The target is an Actinomycetes protein of the nuclear transport factor 2 family. The site combines a helical face with neighbouring strands and loops.

Target sequence: MDRTSAPADRGKRGDHESVHDVITAHFEAYNSEDPHQLAAVLHEDAVLHSAAGTQLGLSAYLDTYRAMTSTFVDRMTPEEIEVDGDTATVTIVNTLTARADVKDFMGMSLDEGQAMTLNLKGRYTVDGDRIREINLELL

The binder is a 116-residue nanobody that starts as: QVQLVESGGGLVQPGGRLRLSCAASGFSFILAVMQWYRQSPGTERELVAAISPSGSHTDYGDSVKGRFTISRDNAKTTVYLEMNSLKPEDTATYYCSAVLGLGQYWGRGTQVTVSS

Predicted starting complex, target first:
């Protein structure tokens, strides 16, 4: 495996390619709709920052993810990944397709099968082979 | 339109208890992290407690840990703050807040005054 330099206990790199691989793995895990896969690419101390402050830790983030994926087919497509040291800035298209009627999400109601699209900018901090911090902004 | 309406504030003696409620409407409550903040005059607003969408995870500010309990009733779209062993330093305006997606929404607040 070209991302590791040793057989059994390798997988940690701080270089540009290693950060890009962690980010790619994160979006694959997010789009899997499996909270166990998502947890595996995040540090237990991972924090998603809100506009007003720090959100709950990993357990609260996963609870939010379960709620979102039970309500929507939730897809995040990274369109541009720019790496700088341990951080990545990612332009994201987030498509949310309602699994059933949704009455009041972000001021909008959706019928089953209708989708909404959010354009986001994400800043990700990588620590080893996992993400430690996520900041998302609506564009 | 998002509405967060707090109630249950009032005047109470030190060591007393109060239960705050926040009735929510106009958004997908079951997708929101719900929070209580407080603010005294001349200070910054501080997080008191937070609860995840299912209610499975809670968090508390250090000064209220062990004395306050946050809970939610998703069928009634209501979040609660049970406040025990109240102290004069708990005197503040208490705000209900909802984090939904990337947005954060605020109620108008309810006053809690702890005074002998």
């Amino acid at each position: 495996m070209d991302r590791t330099s040793a057989p059994a206990d390798r997988g940690k790199r701080g270089d540009h390619e290693s950060v890009h691989d962690v980010i790619t793995a994160h979006f694959e895990a997010y789009n899997s709709e499996d909270p166990h896969q998502l947890a595996a690419v995040l540090h237990e101390d991972a924090v998603l920052h809100s506009a007003a402050g720090t959100q709950l830790g990993l357990s609260a983030y996963l609870d939010t993810y379960r709620a979102m994926t039970s309500t929507f087919v939730d897809r995040m497509t990274p369109e541009e990944i720019e790496v700088d040291g341990d951080t990545a800035t990612v332009t994201i298209v987030n498509t949310l397709t309602a699994r059933a009627d949704v009455k009041d999400f972000m001021g909008m109601s959706l019928d089953e099968g209708q989708a909404m699209t959010l354009n986001l900018k994400g800043r990700y901090t990588v620590d080893g082979d996992r993400i430690r911090e996520i900041n998302l902004e609506l564009l | 339109q998002v509405q967060l309406v707090e109630s249950g504030g009032g005047l109470v003696q030190p060591g007393g208890r109060l239960r705050l409620s926040c009735a929510a409407s106009g958004f997908s409550f079951i997708l929101a992290v719900m929070q209580w903040y407080r603010q005294s005059p001349g200070t910054e607003r501080e997080l008191v407690a937070a609860i995840s969408p299912s209610g499975s995870h809670t968090d508390y500010g250090d000064s209220v840990k062990g004395r306050f309990t946050i809970s939610r009733d998703n069928a009634k779209t209501t979040v609660y703050l049970e406040m025990n062993s109240l102290k004069p330093e708990d005197t503040a305006t208490y705000y209900c807040s909802a984090v939904l997606g990337l947005g954060q929404y605020w109620g108008r607040g309810t006053q809690v005054t702890v005074s002998s």

Numbering is sequential along each chain. Initially, the binder's CDR2 lies against the target helix around D63, CDR1 reaches target M68 and F105, and CDR3 extends to target L138. All structures and binding outcomes here are computed rather than measured. Each variant is made from, and compared with, the parent sequence, meaning the best design so far.

## Variant 1: S28N + H57T + L102V

Swapped into the parent sequence, S28N + H57T + L102V impairs predicted binding. In CDR1, N28 gains packing against target F105 and M106 and a hydrogen bond to the M106 backbone. However, T57 loses target S59 and A60, V102 loses target L138, and the binder docks differently. The effects of the three changes cannot be separated.

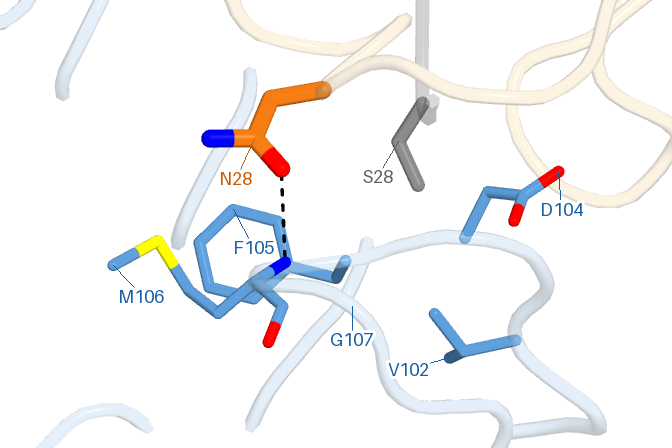
S28N beside target V102, D104, F105 and M106, with the old side chain gray, the new one orange and target residues blue. These views use one predicted model apiece and draw its polar contacts as dashes; some don't hold up in repeat predictions, and the text doesn't count them.

## Variant 2: F27L + S28R + L102N

Once F27L + S28R + L102N is made, the binder is expected to grip far more loosely. Beforehand, F27 and S28 only graze the target loop around D104, while L102 rests against target L138. The variant cannot be placed reliably on the target, so its contacts offer no explanation.

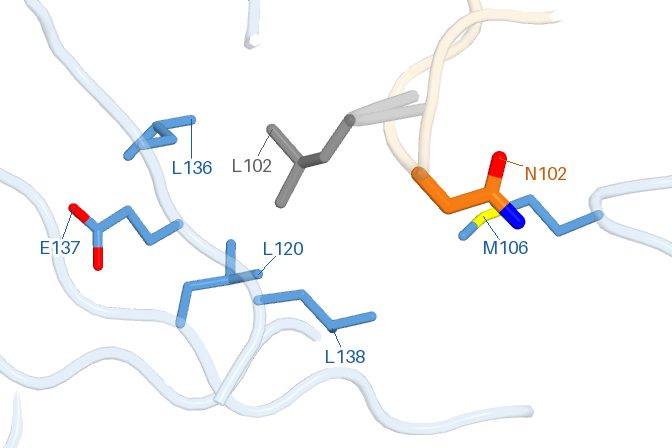
L102N overlaid on the parent's pose, near target L120, L136 and L138.

## Variant 3: L31Y

The model suggests that L31Y leaves affinity much lower than before. In CDR1, L31 nestles among target A67, M68, T71 and F105, a largely nonpolar patch between helix and loop. No dependable binding arrangement emerges with tyrosine, whose larger, hydroxyl-bearing ring may not fit there.

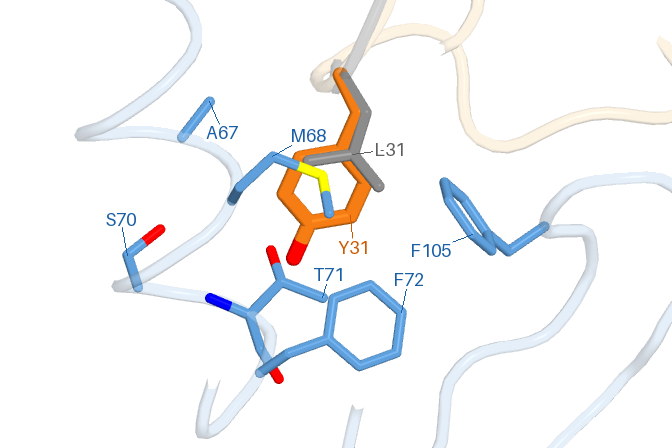
L31Y overlaid on the parent's pose, among target A67, M68, T71 and F105.

## Variant 4: V99D

When V99D is put into the binder, predicted affinity falls. Neither residue at this CDR3 position touches the target steadily, but the binder shifts. Binder G26 and S28 gain hydrogen bonds to the target loop, while L31 loses target A67 and T71. The added charge may act indirectly, by altering the shape of CDR3.

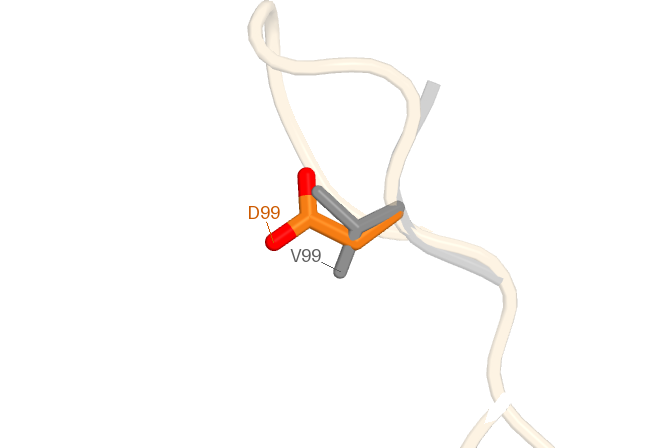
V99D, with the parent overlaid on the new pose and no target residue close enough to show.

## Variant 5: L102F

The L102F variant is predicted to be better able to bind the target. Where leucine in CDR3 meets only target L138, phenylalanine spreads across L120, L136, E137 and L138. Its broad ring probably buries more of these mostly hydrophobic strands. Binder S56 also gains a hydrogen bond to target D63. The change is carried forward.

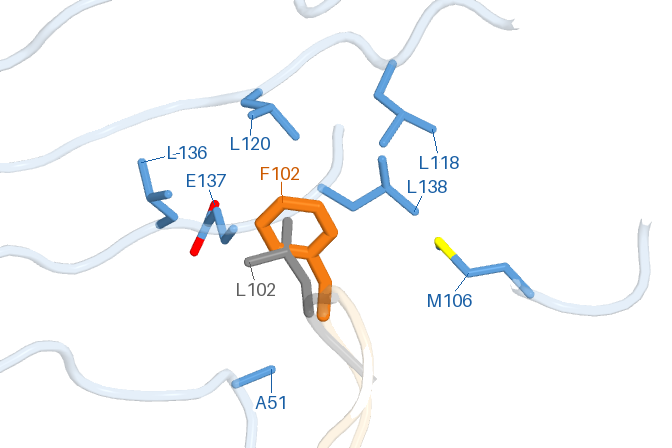
L102F with target L120, L136, E137 and L138.

## Variant 6: H57Y

Introduced into the parent sequence, H57Y boosts modelled binding. In this parent, the CDR2 histidine contacts only target S59, whereas tyrosine lies along S59, A60 and D63. Wider coverage of the helix plausibly outweighs the loss of the hydrogen bond from binder S56 to target D63. Y57 joins F102 in the parent sequence.

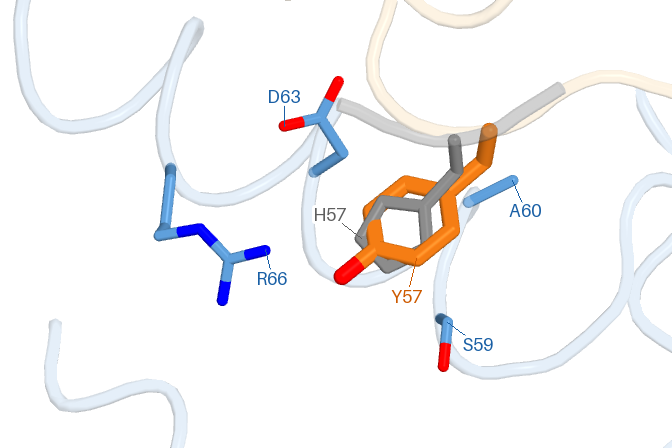
H57Y with target S59, A60, D63 and R66.

## Variant 7: D59P

With D59P made, the predicted grip is much looser. Binder D59 in CDR2 only brushes target Q55 and L56, and proline makes no lasting contact. Nearby, binder A50 loses target L56 and Y57 loses target D63. Proline restricts the backbone and lacks an amide hydrogen, so it may distort this part of CDR2.

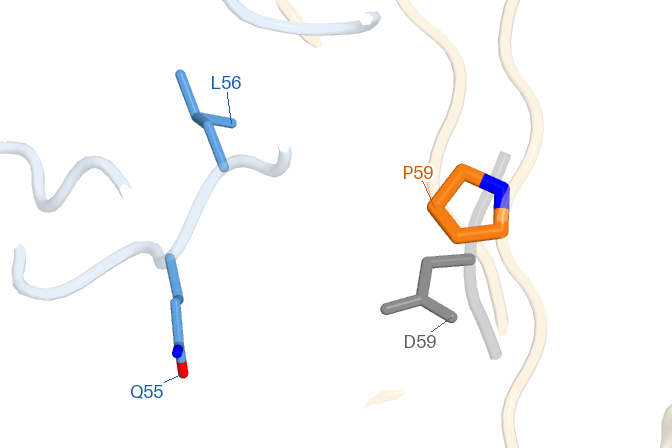
D59P beside target Q55 and L56.

## Variant 8: G101K

Modelling suggests that G101K lowers affinity. The CDR3 glycine hardly meets the target, whereas lysine forms a salt bridge with target D74, hydrogen bonds to Y30 and N94, and contact with L136. Meanwhile, binder L31, A50 and Y57 each lose a helix contact. Those losses, or the cost of burying a charge, may exceed the gains.

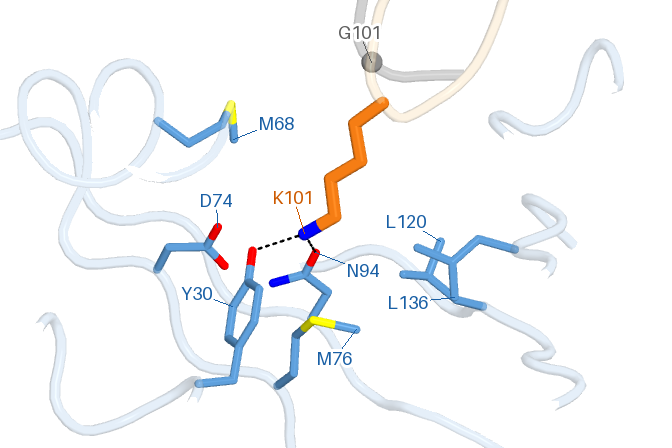
G101K among target Y30, D74, N94 and L136.

## Variant 9: L100N

When L100N enters the binder, computed affinity falls sharply. L100 in CDR3 leans on target F105, but asparagine merely skims target A52. The binder shifts, and its S28 exchanges hydrogen bonds to the target K103 and D104 backbone for one to M106. A polar amide is probably a poor partner for the F105 ring.

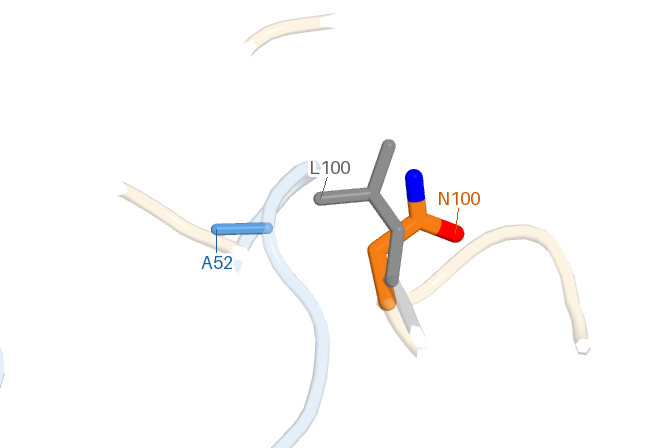
L100N near target A52, with the parent overlaid on the new pose.

## Variant 10: S52T

The S52T variant is expected to be about as able to bind as its parent. Both CDR2 residues sit against target A60 and D63 and hydrogen-bond to D63. Threonine keeps the hydroxyl, and its extra methyl group appears tolerated. The parent sequence retains serine.

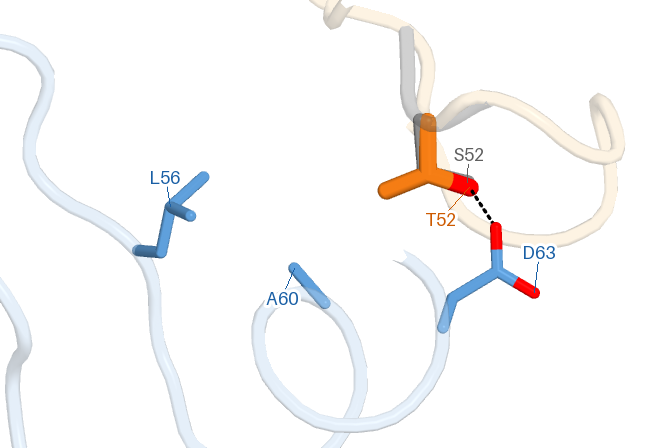
S52T with target L56, A60 and D63.

## Variant 11: S54L

Placed in the parent sequence, S54L weakens predicted binding. S54 in CDR2 hydrogen-bonds to target D63 through both backbone and side chain. Leucine keeps the backbone bond and adds packing against target D63, R66 and A67, but this apparently does not make up for the hydroxyl's bond to the carboxylate.

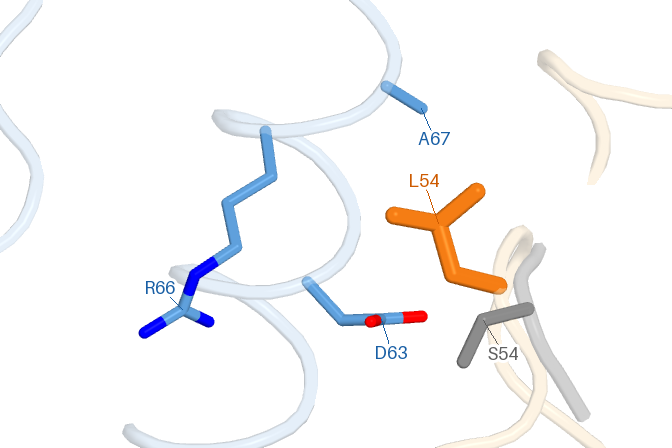
S54L with target D63, R66 and A67.

## Variant 12: F27R

Once F27R is made, the binder is predicted to hold the target far more loosely. F27 has only marginal contact with target K103 and D104, and arginine has no steady contact. Its neighbour S28, however, loses a backbone-to-backbone hydrogen bond with target D104. The phenylalanine may therefore support the shape of CDR1.

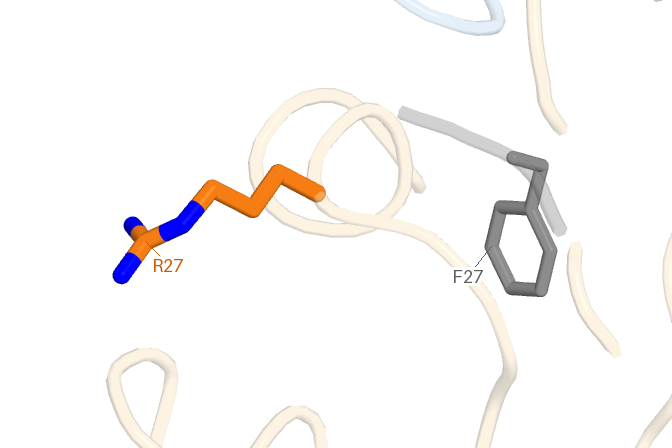
F27R, with the parent overlaid on the new pose and no target residue near enough to draw.

## Variant 13: F102N

The model indicates that F102N leaves affinity lower than before. In the parent, F102 covers target M106, L118, L120, L136 and L138. Asparagine holds none of these, and the binder adopts another pose, consistent with this patch preferring a large nonpolar side chain.

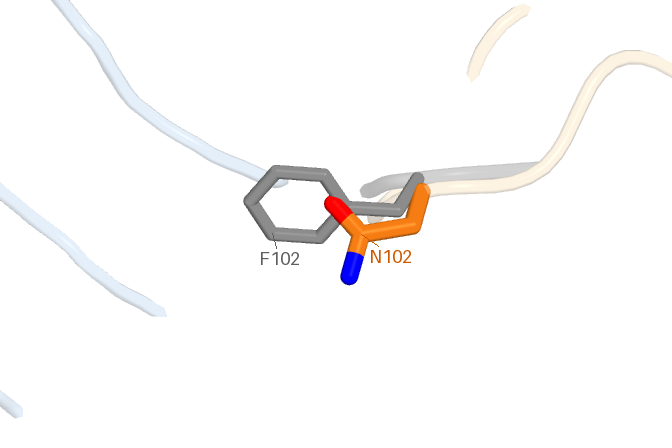
F102N, with the parent overlaid on the new pose and no target residue in range.

## Variant 14: Y57L

With Y57L in the binder, predicted affinity drops steeply. Tyrosine's packing along target S59, A60 and D63 gives way to glancing contact with S59 and D63, and the binder docks differently. Hydrophobicity alone seems insufficient here, and the flat ring's reach may be what matters.

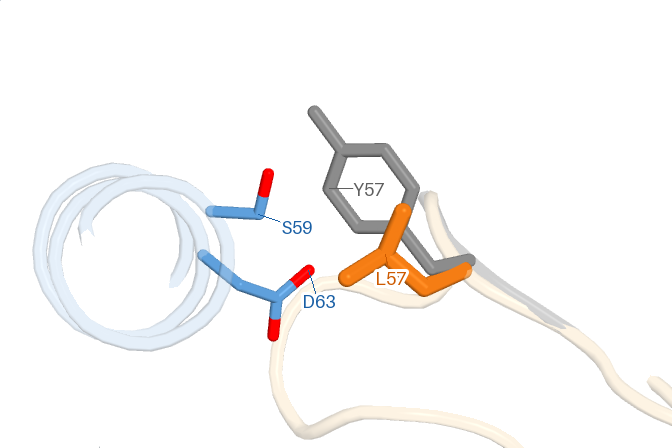
Y57L near target S59 and D63, with the parent overlaid on the new pose.

## Variant 15: L31K

The L31K variant is predicted to be far less able to bind. Leucine occupies the patch formed by target A67, M68, T71 and F105, and with lysine no reliable complex is obtained. Together with L31Y, this suggests that the patch suits a compact, uncharged hydrocarbon side chain.

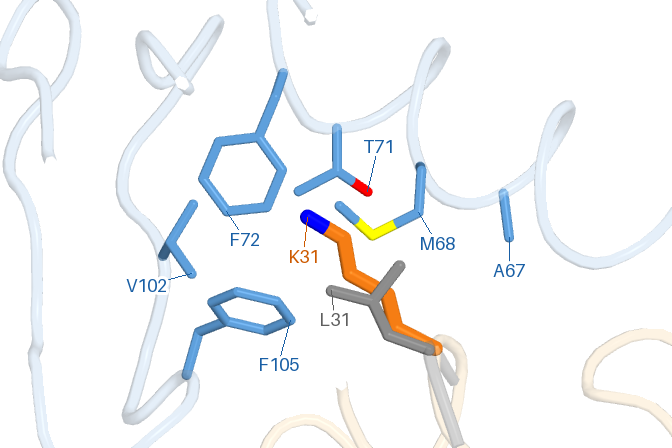
L31K overlaid on the parent's pose, among target A67, M68, T71 and F105.

## Variant 16: S28T + V99S + G101L

Swapped into the parent sequence, S28T + V99S + G101L strengthens computed binding. T28 preserves serine's hydrogen bonds to the backbone of target K103 and D104. S99 trades valine's contact with target A52 for packing and a hydrogen bond at T54. L101, replacing a scarcely engaged glycine, meets target T64 and bonds backbone to backbone with target A51. Binder L100 loses target F105. No single change can be credited, and all three are carried forward.

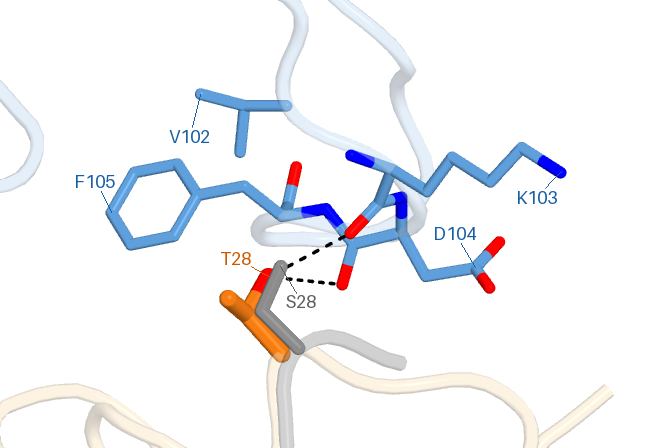
S28T beside target V102, K103, D104 and F105.

## Variant 17: S54N

After S54N, the expected grip on the target is much looser. Serine's backbone and side chain both bond to target D63, while the asparagine variant has no trustworthy placement. Taken with S54L, this suggests that the position needs a small hydroxyl side chain, and that polarity alone is not enough.

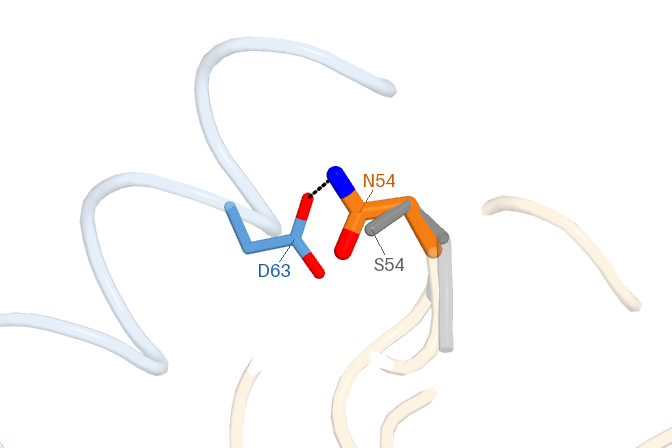
S54N with target D63.

## Variant 18: G103S

The model suggests that G103S leaves affinity higher than before. The CDR3 glycine grazes target A52 and serine has no stable contact, so the benefit is probably indirect, perhaps from a less flexible loop. Binder A50 and D59 gain contact with target L56, and L101 with target M68. Binder S99 releases target T54, and L101 loses its bond to target A51. The change is kept.

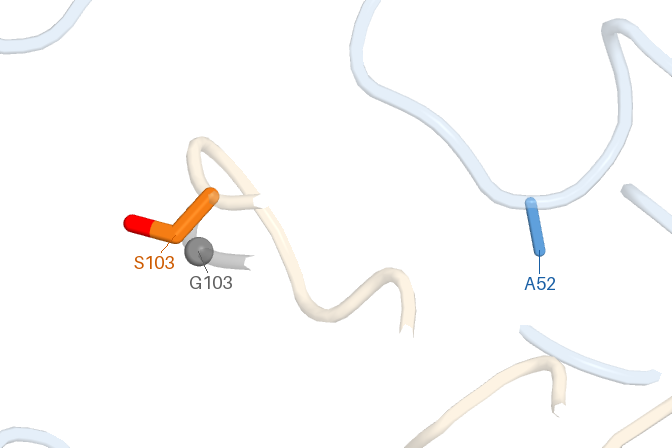
G103S near target A52.

## The resulting design

The best design overall carries S28T + H57Y + V99S + G101L + L102F + G103S and is predicted to bind far better than the starting nanobody.

Its sequence is: QVQLVESGGGLVQPGGRLRLSCAASGFTFILAVMQWYRQSPGTERELVAAISPSGSYTDYGDSVKGRFTISRDNAKTTVYLEMNSLKPEDTATYYCSASLLFSQYWGRGTQVTVSS

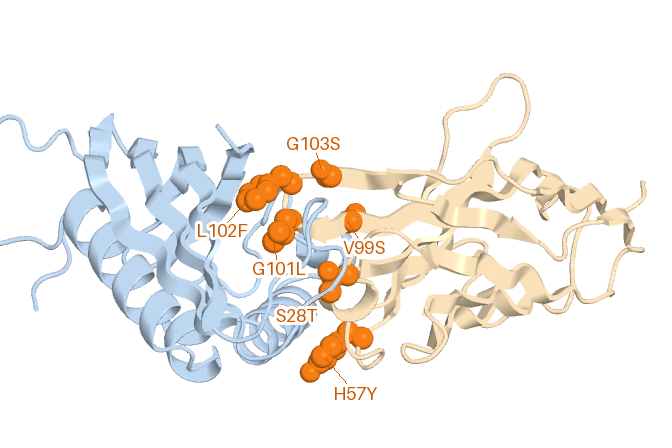
The whole final complex, with the target pale blue, the binder pale orange and side chains that differ from the start as orange spheres.

## What the target wants from a binder

The predictions favor nonpolar side chains sized to their patches: leucine at binder position 31 against target A67, M68 and F105, and phenylalanine at 102 across target L120, L136 and L138. Along the helix, they favor tyrosine at binder position 57 and small hydroxyl side chains around target D63, with serine at 54 and serine or threonine at 52.

Binder T28 holds the backbone of the target loop and binder L101 meets target M68 and F105, although their benefit is shown only jointly with S99. The predictions also favor binder F27, D59, L100 and S103, which may matter largely through loop shape.

They disfavor tyrosine or lysine at binder position 31, leucine or asparagine at 54, leucine at 57, proline at 59, and asparagine at 100 or 102. The charges tried at 27, 99 and 101 also lower predicted affinity, even where a new salt bridge forms.